Interviewer: Which surface does this minibinder cover on its target, a DUF302 domain-containing protein from Limosilactobacillus?

The target sequence is MLKEVHLTSPLPTAQQAIEDRLHQRGFKIFAAIDQAAEAQNVGLTLKPTVLLIFGNPKVGTLLMQEDDQVAFELPIKLLLVAEGDHTKALYRDQHDFPNATKLSEAGQQIIANMANLYQSVLADL

The 65-residue starting binder is MKLSSPEKAERIYERLSEKDPNSPIERIVAEYVEANGGSANAAFQAAARDAEYRFLFESLIDFVN

Modelled complex:
């Protein structure tokens, strides 16, 4: 299931803050996909929509070493969607992370702590 | 990253070693502990200032519940 968080910030402001907070926590932004720009390139309109793909490469590697099906779900993601002058953020509920039970207990704790990461980087935006 | 006591850090490390002896996570934590003089408490303190390891060690703080 996805979590939805409604932010008061406009999307570009929210994106900047989220990326800065991720960097401060040792996370790398692997991609920021501007889906509205992609729609425009094919002559279609989409409200501002950005998919952030990010992770901690050391943590991600450790989890991927434990299970290939878990590796399919990494890096983790956050979707930012414009709602007027505000932003809606969507991410997977980490308690529903696919195949997490195939990980060691420590690996499962890491997945659970990603929920806290999402809350931290979205706070007060 | 804050720990309530040095004993909590040692308990986390002991539980990790007992429950997940073959995990890549246990091995990398053990290497980091060794780099900090064999002290789990020192390793957790060092990880709080090391962006590469902070999230990993922070995730383990609740491991012993």
């Amino acid at each position: 299931m996805l979590k939805e968080v409604h932010l008061t910030s406009p999307l570009p402001t929210a994106q900047q803050a989220i990326e800065d907070r991720l960097h401060q926590r040792g996370f790398k932004i692997f991609a920021a996909i501007d889906q509205a720009a992609e729609a425009q390139n094919v002559g279609l309109t989409l409200k501002p929509t950005v998919l952030l793909i990010f992770g901690n490469p050391k943590v991600g590697t450790l989890l991927m070493q434990e299970d290939d099906q878990v590796a399919f779900e990494l890096p983790i993601k956050l979707l930012l969607v414009a709602e007027g002058d505000h932003t809606k953020a969507l991410y997977r509920d980490q308690h529903d992370f696919p195949n997490a039970t195939k990980l060691s207990e420590a690996g499962q704790q890491i997945i659970a702590n990603m929920a806290n990461l999402y809350q931290s980087v979205l706070a007060d935006l | 990253m804050k720990l309530s006591s040095p004993e909590k850090a040692e308990r986390i490390y002991e539980r990790l070693s007992e429950k997940d002896p073959n995990s890549p996570i246990e091995r990398i934590v053990a290497e980091y502990v060794e780099a900090n003089g064999g002290s789990a408490n020192a390793a957790f303190q060092a990880a709080a200032r090391d962006a590469e390891y902070r999230f990993l060690f922070e995730s383990l703080i609740d491991f012993v519940n």

Designer: A mostly helical patch, where the target's nonpolar F27, V59, L62, I110 and M114 lie alongside its charged R25, K58, E66 and E105. Every binding verdict here, like every structure, comes from computation rather than measurement. Each variant is compared with the baseline, the best design so far.

Interviewer: Say whether R15L with L16N raises binding.

Designer: It doesn't; it lowers predicted binding. In the binder's first helix, R15 forms a salt bridge with target E105, and L16 grazes target A106. The variant has no reliable pose. Losing a polar partner for E105 or a nonpolar helix residue could each matter.

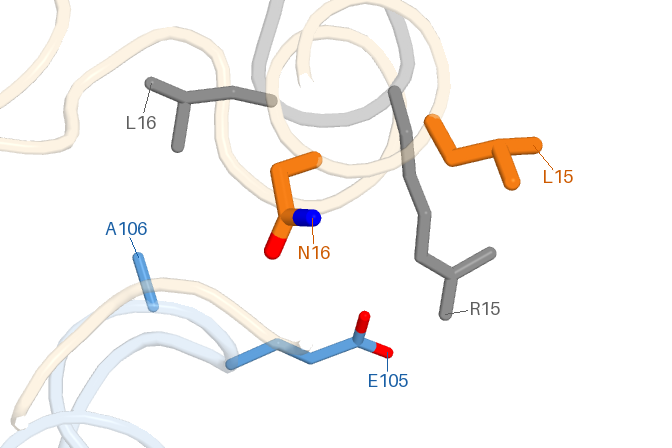
R15L and L16N are overlaid on the baseline pose, with old side chains gray, new ones orange, and target E105 and A106 blue. Only one of the repeated predictions is pictured each time, with dashes for its possible hydrogen bonds; the text counts only contacts that most of the models share.

Interviewer: Is D20H with P24V worth synthesizing for tighter binding?

Designer: No, it is predicted to bind far worse. The binder's loop residue D20 rests on target S104, and P24, in helix 2, on target Q65 and E66. No dependable pose emerges, and the two effects can't be separated.

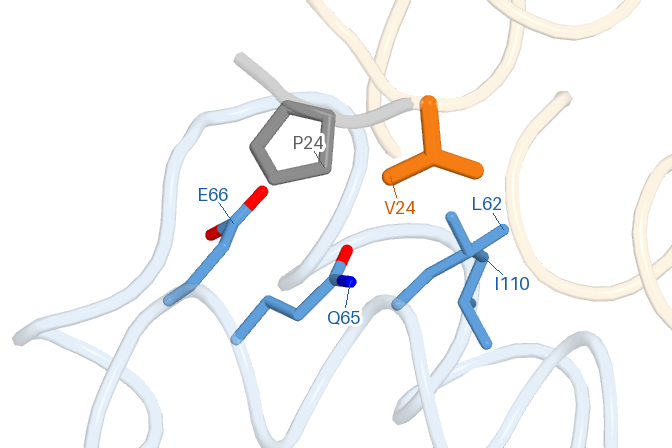
P24V is overlaid on the baseline pose near target L62, Q65, E66 and I110.

Interviewer: Rate F55S: helps, hurts, or neutral?

Designer: It hurts predicted binding badly. F55, in binder helix 4, nestles against target F27, V59, N113 and M114. With serine the binder has no convincing placement, probably because a small hydroxyl side chain cannot cover that largely greasy surface.

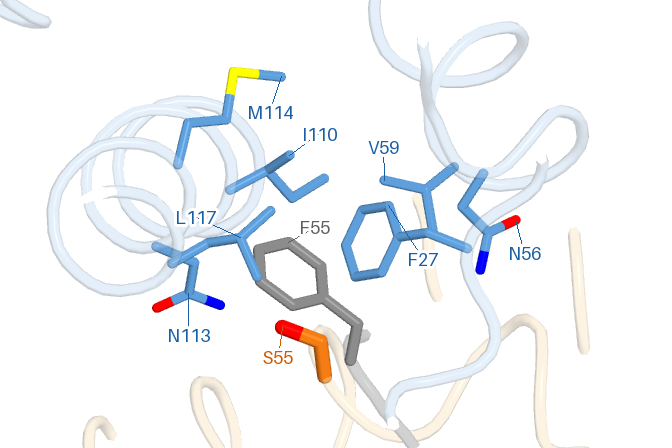
F55S is shown with target residues including F27, V59, N113 and M114.

Interviewer: Compared with the baseline, does R15K with L16E improve binding?

Designer: No, modelled binding declines sharply, and the pose is uncertain. Lysine keeps the positive charge that pairs with target E105, so suspicion falls on glutamate replacing leucine near target A106, though neither mutation is isolated.

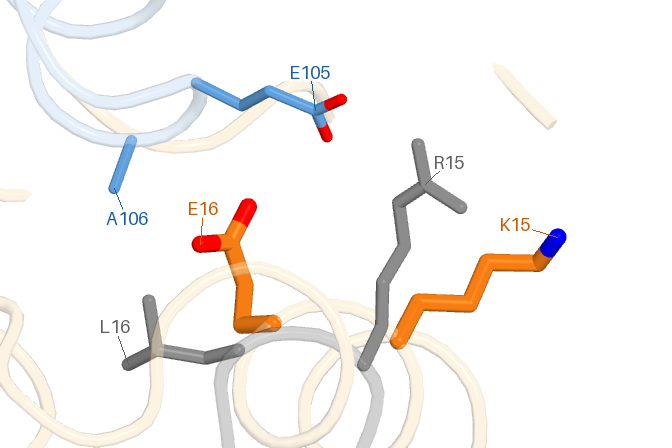
R15K and L16E are overlaid on the baseline pose beside target E105 and A106.

Interviewer: Any binding penalty from A51V with Y53G?

Designer: Yes, a large predicted one, with no settled pose. Binder loop residue A51 skims target R25, G26 and N56, while Y53 lies against target K58. Glycine removes that ring and may loosen helix 4; valine might also crowd the loop.

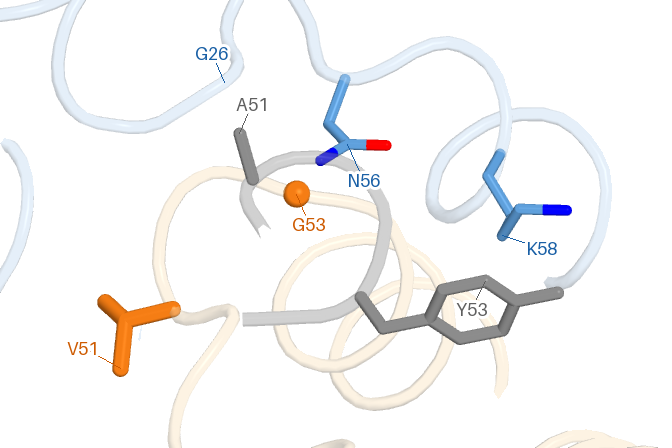
A51V and Y53G are overlaid on the baseline pose near target G26, N56 and K58.

Interviewer: Does L16P with F55I do anything to binding at all?

Designer: Yes, it greatly weakens predicted binding and leaves the pose unresolved. Proline may disrupt helix 1 near target A106. Isoleucine stays hydrophobic but may lack the ring's reach toward target F27 and M114. Either could be responsible.

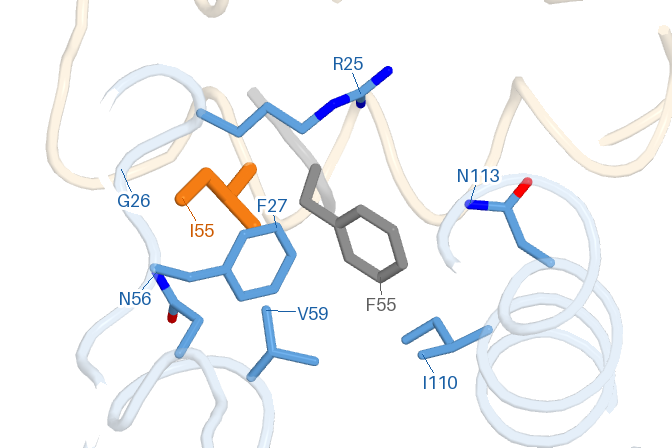
F55I is shown with target residues including F27, V59, I110 and N113.

Interviewer: Say whether R54E with F63L raises binding.

Designer: It does, by a wide predicted margin. Both sit in binder helix 4. R54 has no lasting target contact, whereas E54 forms a salt bridge with target R25. L63 keeps F63's contact with target E105 and trades A106 for Q109. Binder E58 also gains a bridge to R25 and a hydrogen bond to target N113, and F55 reaches target L117. Reversing a positive charge near an arginine plausibly helps, but the credit belongs to the pair, and both enter the baseline.

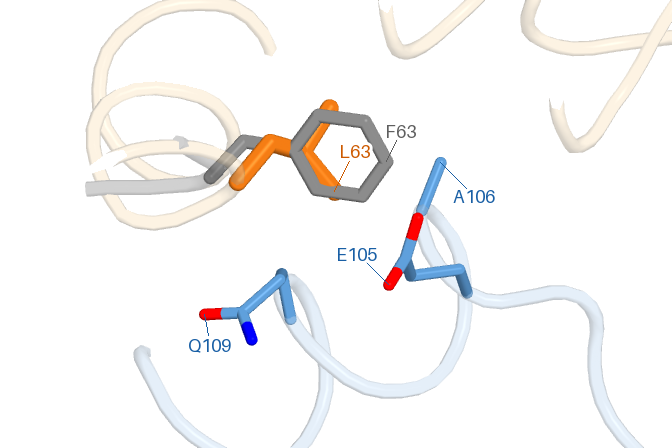
F63L is shown beside target E105, A106 and Q109.

Interviewer: Is I28E worth synthesizing if I want tighter binding?

Designer: Yes, likely worth it, as predicted binding improves. In this baseline, I28 on helix 2 leans on target L62. Glutamate keeps that contact and adds packing and a salt bridge with target K58, which also gains a hydrogen bond from binder Y53. That seems to outweigh binder L56 losing touch with target I110. I28E is carried forward.

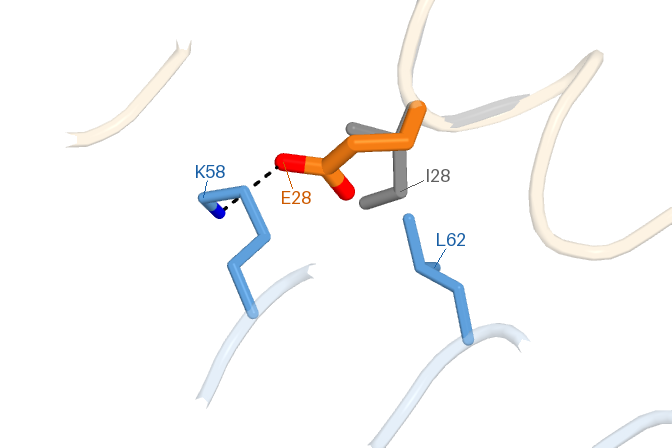
I28E is shown beside target K58 and L62.

Interviewer: Does R15N with E54N help, hurt, or come out neutral?

Designer: It hurts heavily in the prediction, with no trustworthy pose. Neutral asparagines cannot keep the salt bridges from R15 to target E105 and from E54 to target R25. Their shares of the loss are unknown.

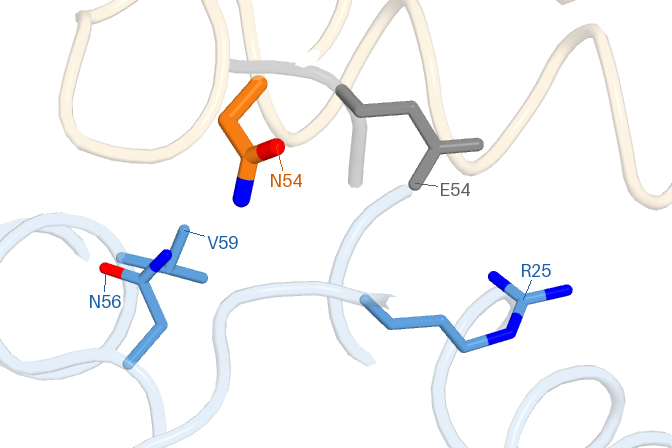
E54N is shown with target R25, N56 and V59.

Interviewer: Against the baseline, does E26F with A51S bind better?

Designer: No, computed binding is on a par. Binder position 26, in helix 2, stays clear of the target either way, and S51 brushes target R25, G26 and N56 much as alanine does. Binder D20 loses a hydrogen bond to target A106, and P24 its contact with target L62, without evident cost. The baseline stays.

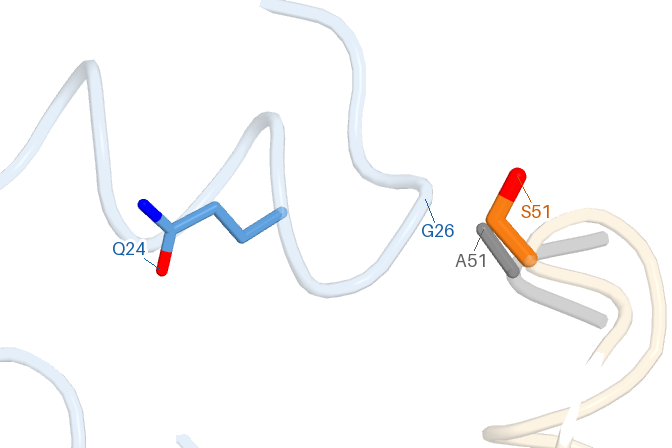
A51S is shown near target Q24 and G26.

Interviewer: Any penalty from L56Q?

Designer: Yes, a steep one in predicted binding. L56, on binder helix 4, sits against target L62, and the glutamine variant finds no clear pose. A polar amide probably suits that nonpolar contact poorly.

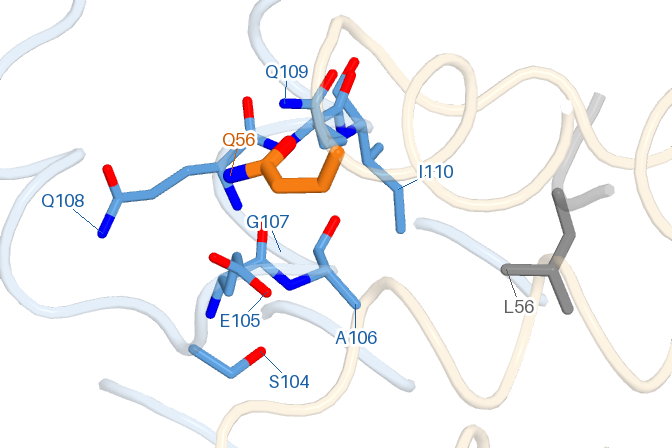
L56Q is overlaid on the baseline pose, with target S104 through I110.

Interviewer: Does R15H do anything to binding?

Designer: Not really, it's predicted to be neutral. Histidine replaces the salt bridge to target E105 with a hydrogen bond and packing. Binder L63 gains contact with target A106, while D20 loses its bond to the E105 backbone. The salt bridge itself therefore looks replaceable, though the baseline keeps arginine.

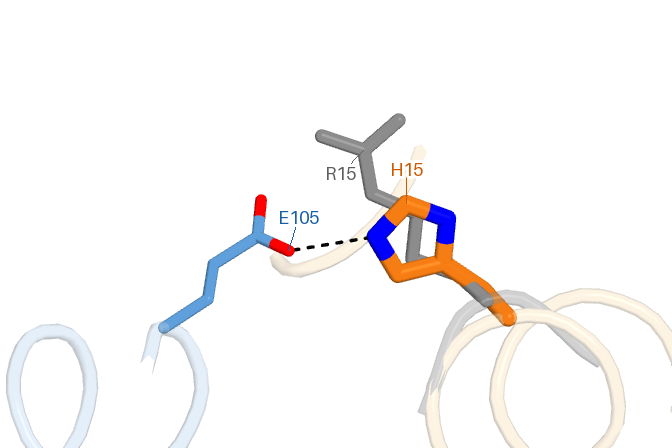
R15H is shown beside target E105.

Interviewer: Say whether S23R with E28Y raises binding.

Designer: It doesn't; predicted binding falls a long way. Binder loop residue S23 hardly meets target E66, while arginine forms a salt bridge with it and touches target S104. Y28 still lies against target K58 and L62 but loses the K58 bridge. Binder D20's hydrogen bonds to the target backbone and E54's bridge to R25 also disappear. One new charge pair apparently cannot repay those losses.

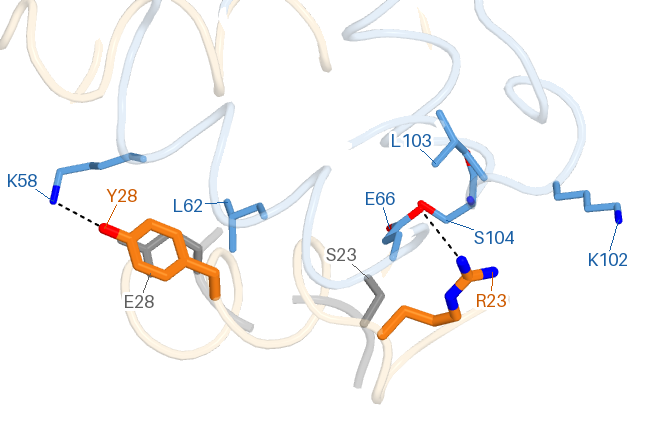
S23R and E28Y are shown with target residues including K58, L62, E66 and S104.

Interviewer: Is K19T with P24A worth making for tighter binding?

Designer: No, it is expected to bind much worse. Threonine preserves the binder loop's contact with target E105, but A24 only skims target L62 and Q65, where proline fits against both and E66. Elsewhere, binder D20, I25 and E54 lose interactions with target E105, I110 and R25, respectively. Proline's shape may help seat helix 2, although it never changes alone.

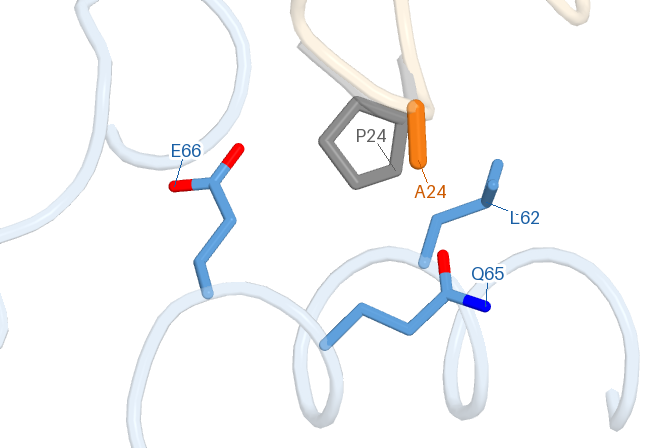
P24A is shown beside target L62, Q65 and E66.

Interviewer: How do you rate D20T with E58N: helpful, harmful, or neutral?

Designer: Very harmful to modelled binding. T20 still touches target S104 but lacks aspartate's hydrogen bonds to the backbone of target E105 and A106. The shorter, uncharged N58 loses the bridge to target R25 and the hydrogen bond to N113. Binder E54's bridge and P24's contact with target L62 go too. Either acid could be an important anchor.

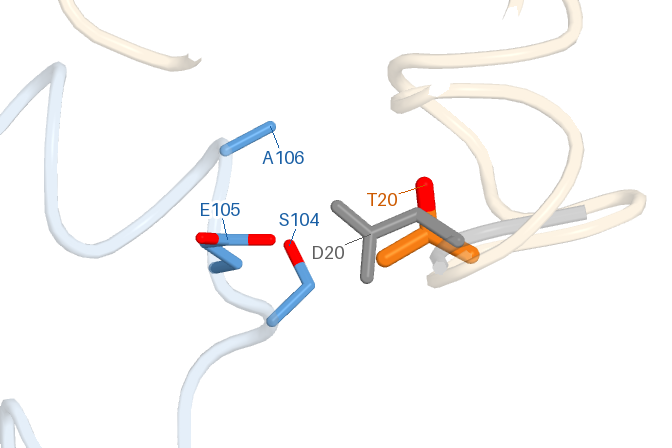
D20T is shown beside target S104, E105 and A106.

Interviewer: Compared with the baseline, does S4P with D62G improve binding?

Designer: Yes, predicted binding improves, and both are kept. Binder loop position 4 has no stable target contact before or after, and position 62, in helix 4, only grazes target Q109 either way. Binder P24 and L60 even lose contact with target L62 and A106, respectively. The contacts don't explain this gain.

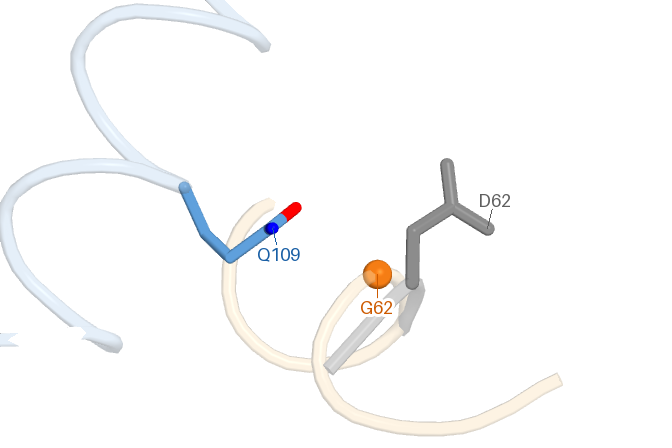
D62G is shown near target Q109.

Interviewer: Which design ranks best overall?

Designer: The one carrying S4P, I28E, R54E, D62G and F63L. It has a confidently modelled interface and is predicted to bind far better than the start.

Its sequence is MKLPSPEKAERIYERLSEKDPNSPIEREVAEYVEANGGSANAAFQAAARDAEYEFLFESLIGLVN

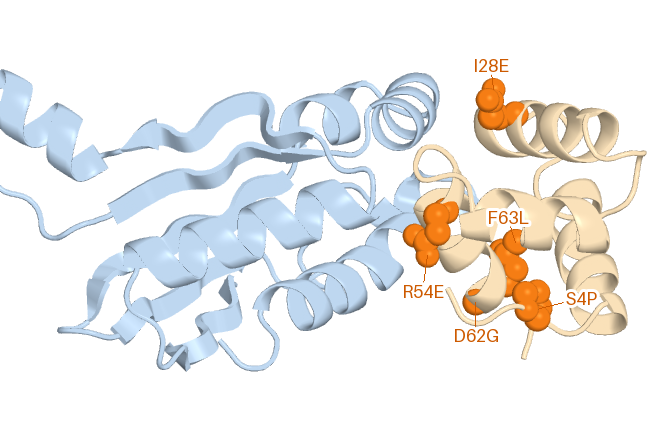
The final complex has the target in pale blue, the binder in pale orange, and side chains that differ from the start as orange spheres.

Interviewer: What does this target want from a binder?

Designer: The predictions favor a hydrophobic center flanked by acids. Binder F55 supplies a ring for the patch around target F27, V59 and M114, while nonpolar I25 and L56 cover target L62. Binder E28 and E52 pair with target K58, supported by Y53, and binder E54 and E58 pair with target R25. Among the gains, only I28E is isolated.

They also favor keeping binder D20 against the target backbone, P24 against target Q65 and E66, and leucine at 16, though that evidence comes from paired mutations. Binder position 15 accepts arginine or histidine opposite target E105. They disfavor polar replacements such as serine at 55 or glutamine at 56, and combinations that remove the acids facing target R25 and K58.